# Mutating a nanobody against UPF0102 protein COB46_09095

The target was UPF0102 protein COB46_09095 from a Rhodospirillaceae bacterium.

Target sequence: MTVSGRAKTSTKKRAQQRGRWAEVLARTMLKLKGHKILAKNYKTKVGEIDIITRKNNVIGFVEVKARRSEREAAEAISQHQKSRIERTAEHFMVHQPEHQNCDMRFDVALVTGPVSIHILYDAWRP

Starting nanobody, numbered sequentially: QVQLQESGGGLVQAGGSLRLSCAASGTILSTALTGWYRQAPGKEREFVATIYRDDIIFYADSVKGRFTISRDNAKNTVYLQMNSLKPEDTAVYYCAVRNFSLGGALYWGQGTQVTVSS

All structures and binding changes here came from computation rather than experiment.

## 1. Y52→F, I56→D, G104→Y

The nanobody's Y52 hydrogen-bonded to target E86, I56 rested on target R87, and G104 grazed target residues 102–104. The way I see it, these mutations were a predicted loss for binding. No reliable pose emerged, so the missing Y52 hydroxyl was only one suspect.

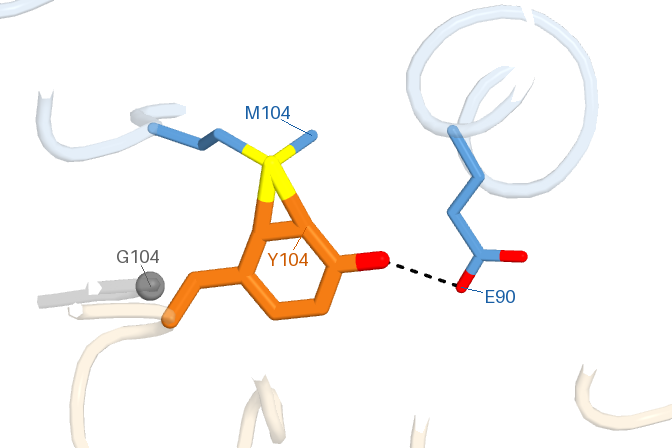
G104→Y near target E90 and M104, with the old side chain gray, the new one orange and target residues blue. In every panel, a dashed line is a polar contact in that particular model; the description keeps to bonds found in a majority of the models.

## 2. L33→I, F100→W, L106→I

L33 touched target E90, F100 nestled against target M104, F106 and P126, and L106 skimmed target Q100 and N101. This variant's predicted binding fell far below the incumbent's, still the starting nanobody. It could not be placed confidently, though tryptophan may have fitted F100's site poorly.

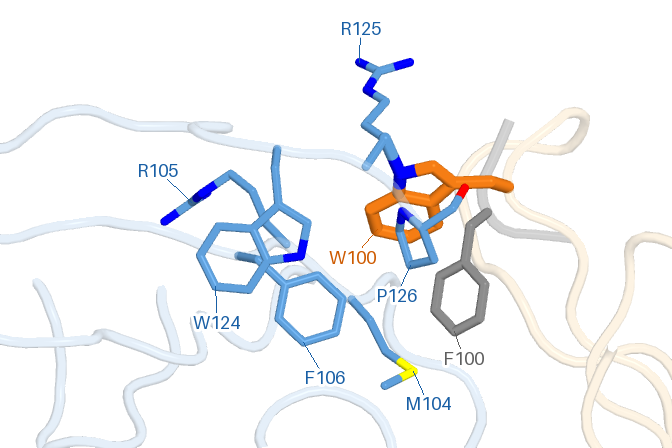
F100→W beside target M104, F106 and P126.

## 3. R53→E, F58→I, L106→S

R53 formed a salt bridge with target E86, F58 lay against target V46 and H91, and L106 made only glancing contact. Note: the trio was expected to weaken the complex greatly. The pose was uncertain, but putting an acid opposite E86 plausibly turned attraction into repulsion.

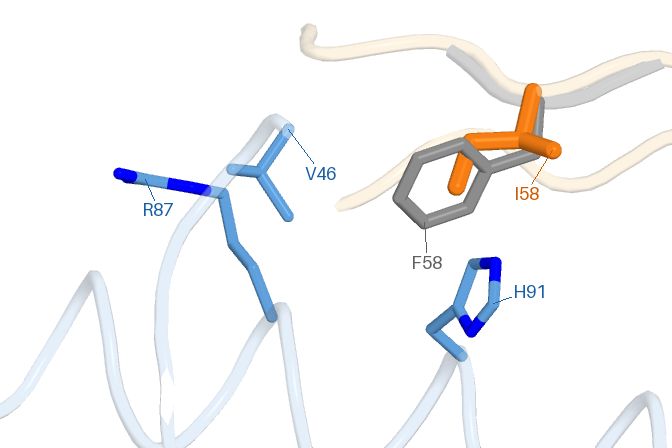
F58→I laid onto the earlier pose, with target V46, R87 and H91.

## 4. I56→L, F58→I, G104→R

In CDR2, I56 and F58 covered target R87, V46 and H91, while CDR3's G104 hardly reached the target. I read this as a predicted gain for binding, and it became the incumbent.

L56 stayed on target R87, and I58 met target E90, H91 and V94. R104 hydrogen-bonded to target M104's backbone and formed a salt bridge with target D122. Those links may have outweighed the like charge of nearby target R125, though no mutation was tested alone.

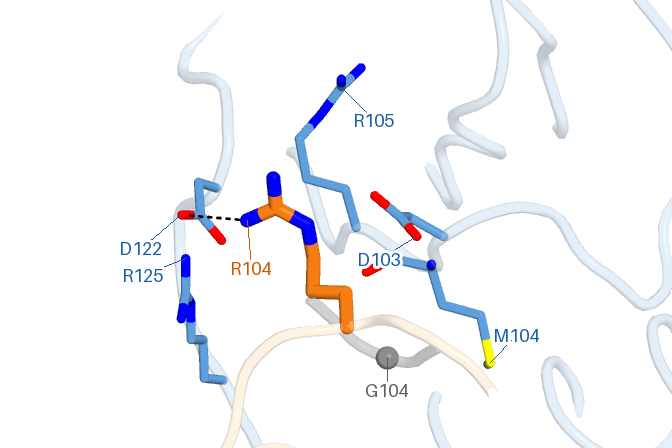
G104→R among target D103, M104, R105, D122 and R125.

## 5. L33→P, A105→S, L106→I

CDR1's L33 sat on target E90, while A105 brushed target D103 and L106 brushed target Q100 and N101. The variant's modelled binding outperformed the incumbent's, so all three mutations carried forward.

P33 kept the E90 contact, S105 hydrogen-bonded to D103, and I106 settled against N101. Firming up two loose CDR3 contacts probably helped, a small hydroxyl being a natural partner for aspartate.

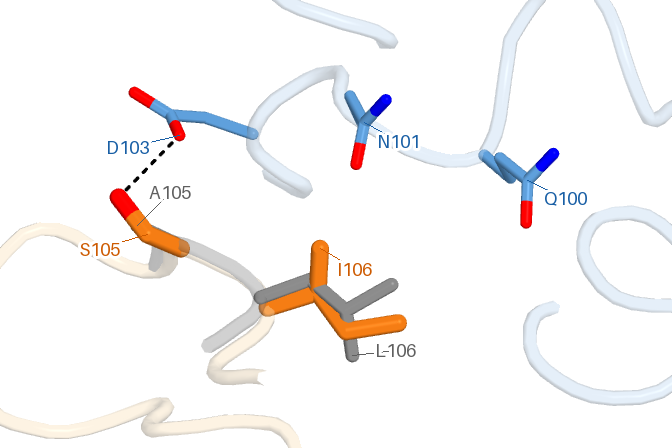
A105→S and L106→I with target Q100, N101 and D103.

## 6. L56→M, F100→Y, R104→S

L56 touched target R87 and E90, F100 occupied its hydrophobic patch, and R104 held target M104 and D122. Note: a much weaker complex was expected.

M56 reached target V46 and R87, but Y100 kept only target P126, and S104 merely rested on M104. The added hydroxyl may have suited the greasy patch badly, and serine was likely too short to replace arginine's bonds.

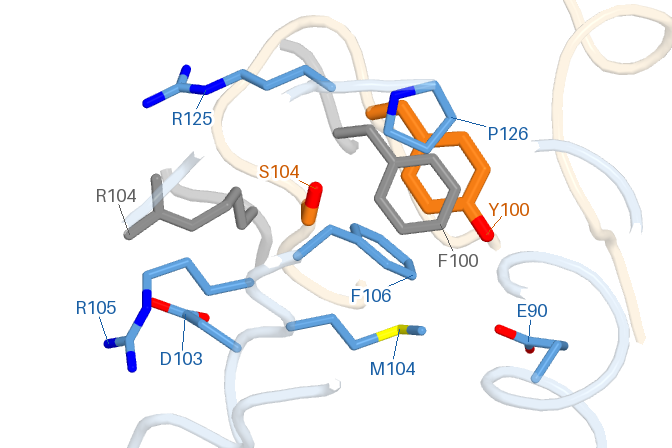
F100→Y and R104→S near target D103, M104, F106 and P126.

## 7. D55→I, S101→R

D55 formed a salt bridge with target R87, and S101's backbone hydrogen-bonded to target R125. To my eye, the pair was a computed gain for binding, and it took over as incumbent.

I55 leaned on R87, while R101 only grazed target R125 and P126. With two polar links gone, the contacts did not explain the gain.

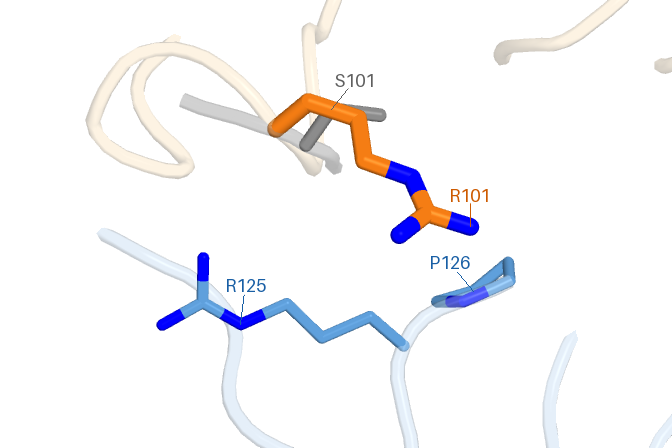
S101→R beside target R125 and P126.

## 8. T50→N, G103→D

T50 hydrogen-bonded to target E90 and touched target V94, while G103 skimmed target D103. In predicted binding, this variant badly underperformed the incumbent.

The contacts were essentially unchanged and offered no explanation. Possibly CDR3 needed glycine's backbone freedom at 103.

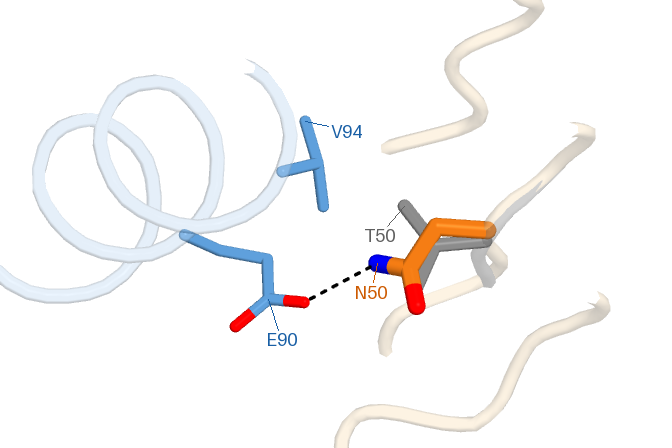
T50→N with target E90 and V94.

## 9. T34→N, Y52→K, G103→R

T34 had no stable target contact, Y52 hydrogen-bonded to target E86, and G103 lay beside target D103. Note: these mutations were expected to weaken the complex severely.

N34 stayed off the target, and K52 and R103 scarcely touched it. The salt bridges from binder R53 to target E86 and binder R104 to target D122 vanished, suggesting that both CDR2 and CDR3 were disturbed.

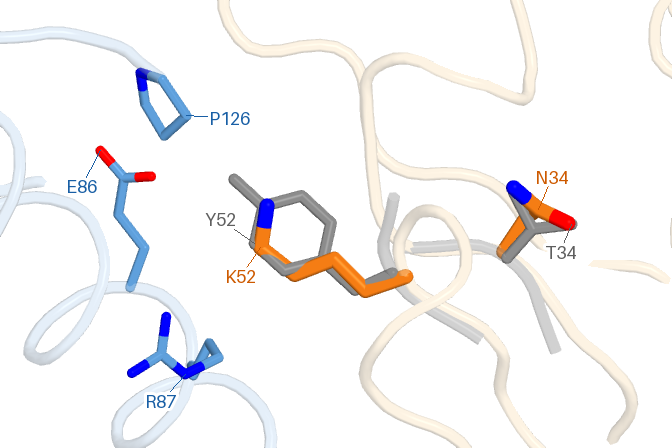
Y52→K and T34→N with target E86, R87 and P126.

## 10. P33→H, R104→Y

P33 rested on target E90, while R104 paired backbones with target M104 and bridged to target D122. I'd call this a predicted loss for binding.

The nanobody took a different pose, with H33 on target V94 and Q100, and Y104 on target M104, F106 and P126. The tyrosine may have competed for the patch that binder F100 had used.

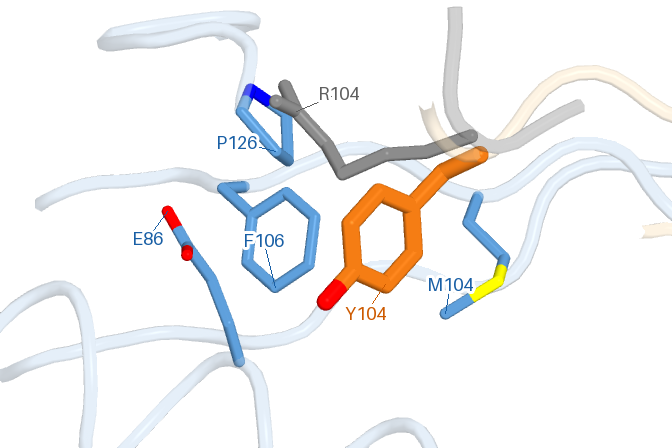
R104→Y with target M104, F106 and P126, the old binder laid onto the new pose.

## 11. I28→T, L102→K

Neither I28 in CDR1 nor L102 in CDR3 touched the target consistently. The variant's computed binding roughly paralleled that of the incumbent, which stayed. The replacements made no lasting contact either, probably explaining the tolerance.

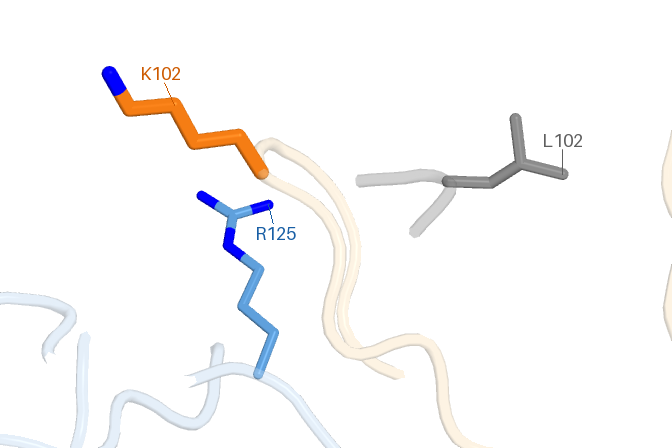
L102→K near target R125, the old binder laid onto the new pose.

## 12. A32→S, Y52→K, G103→R

A32 was off the interface, Y52 bonded to target E86, and G103 brushed target D103. Note: this set was expected to leave the complex far weaker.

K52 formed a salt bridge with E86, but S32 and R103 found no steady partner, and binder P33 and T50 lost packing on the target helix. Charge pairing apparently could not compensate for losing the ring, the glycine or both.

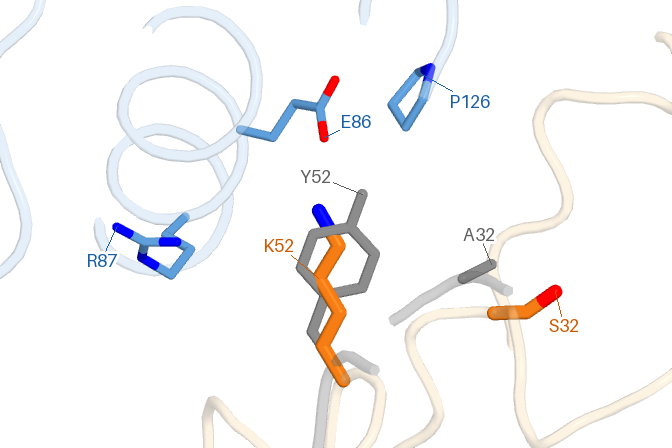
Y52→K and A32→S with target E86, R87 and P126.

## 13. L56→F, F100→L

L56 lay across target V46, R87 and E90, and F100 across target M104, F106 and P126. As I see it, this was a large predicted loss for binding.

F56 kept the same partners, but L100 no longer reached target F106, and binder Y52 lost packing on target E86. Losing the contact between aromatic rings was a likely cause, though extra bulk at 56 could have contributed.

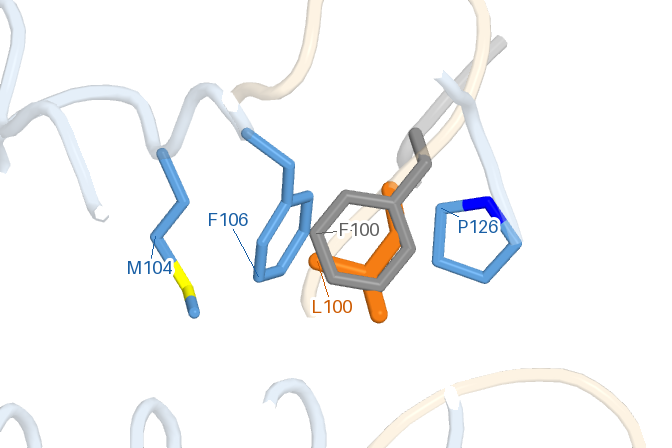
F100→L against target M104, F106 and P126.

## 14. P33→L, L56→I, R104→G

These reversions replaced P33 on target E90, L56 on target V46, R87 and E90, and R104 on target M104 and D122. The variant's modelled binding underperformed the incumbent's.

The pose changed: L33 moved to target V94 and Q100, I56 to target V94 and H95, and G104 hardly met M104. The replaced residues may together have held the nanobody in register.

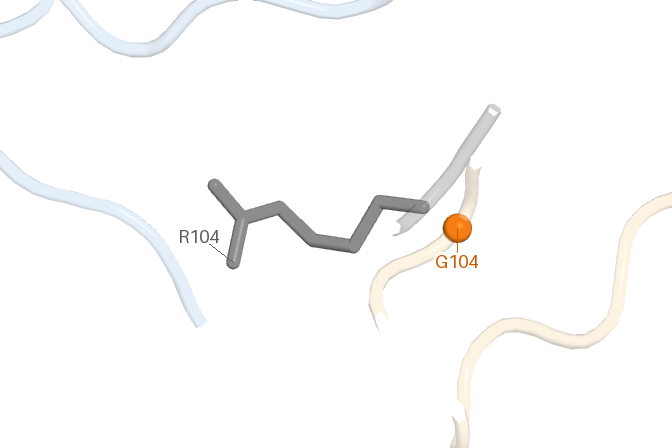
R104→G, the old binder laid onto the new pose, with no target residue close enough to draw.

## 15. L56→I, F100→R, R101→Q

L56 sat against the target helix, F100 filled its patch, and R101 grazed target R125 and P126. Note: the combination was expected to weaken the complex sharply. No trustworthy pose resulted, but a charge at 100 would plausibly suit that hydrophobic site poorly.

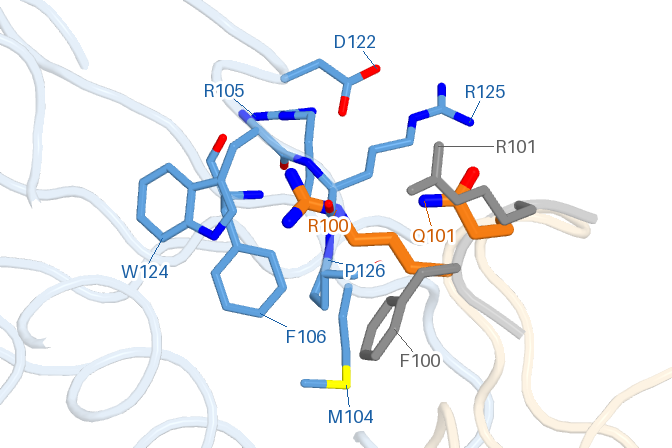
F100→R and R101→Q laid onto the earlier pose, with target M104, F106, R125 and P126.

## 16. I28→T, T34→N

Neither CDR1 residue had a steady target contact. For me, this was a predicted gain for binding, and it became the incumbent.

The new residues also stayed off the target. Elsewhere, framework R45 engaged target Q100 and binder I58 regained target V94, while binder R98 lost its bonds to the target backbone and R104 its bridge to target D122. The effect looked indirect, and the contacts did not clearly explain it.

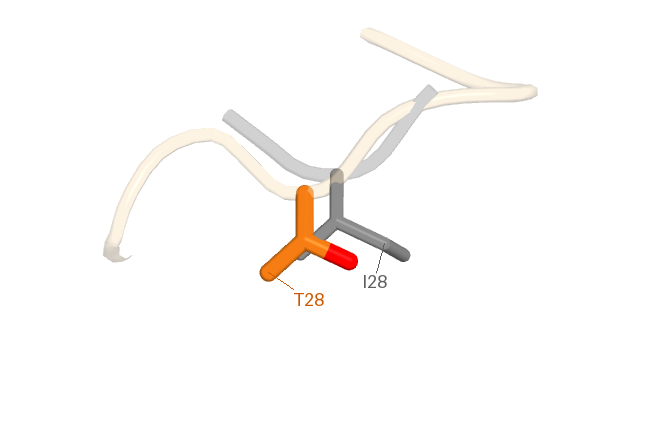
I28→T, with no target residue close enough to draw.

## What the target wanted

Design 16 was the best overall, with a confidently modelled interface and far better predicted binding than the start. It carried I28→T, L33→P, T34→N, D55→I, I56→L, F58→I, S101→R, G104→R, A105→S and L106→I.

Final sequence: QVQLQESGGGLVQAGGSLRLSCAASGTTLSTAPNGWYRQAPGKEREFVATIYRDILIIYADSVKGRFTISRDNAKNTVYLQMNSLKPEDTAVYYCAVRNFRLGRSIYWGQGTQVTVSS

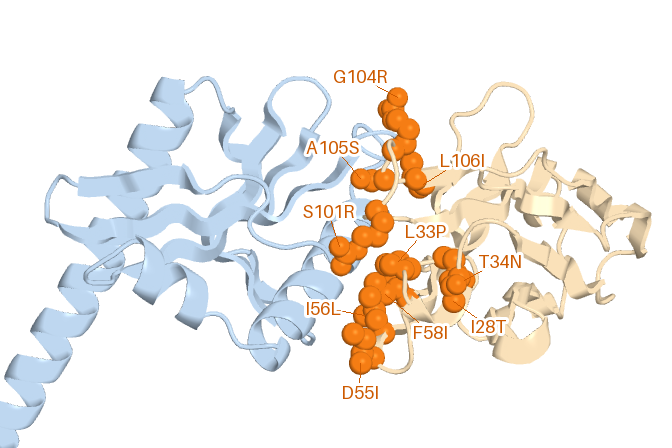
The final complex, target pale blue and binder pale orange, with side chains that differ from the start as orange spheres.

Along the target helix from E86 to V94, the predictions favored aliphatic binder residues at 55, 56 and 58, alongside P33 and F47, with binder T50 and Y52 offering hydroxyls to the helix's glutamates. In CDR3, they favored phenylalanine at 100 against target M104, F106 and P126, arginine at 104 and serine at 105 beside target D103, and isoleucine at 106 on target N101. Binder R101 ended up bonded to the backbone at the target's C-terminus.

The predictions disfavored every design that replaced binder F100, Y52, G103 or, once installed, R104. Those mutations always came with others, so individual blame remained an inference, but I would leave those four positions alone.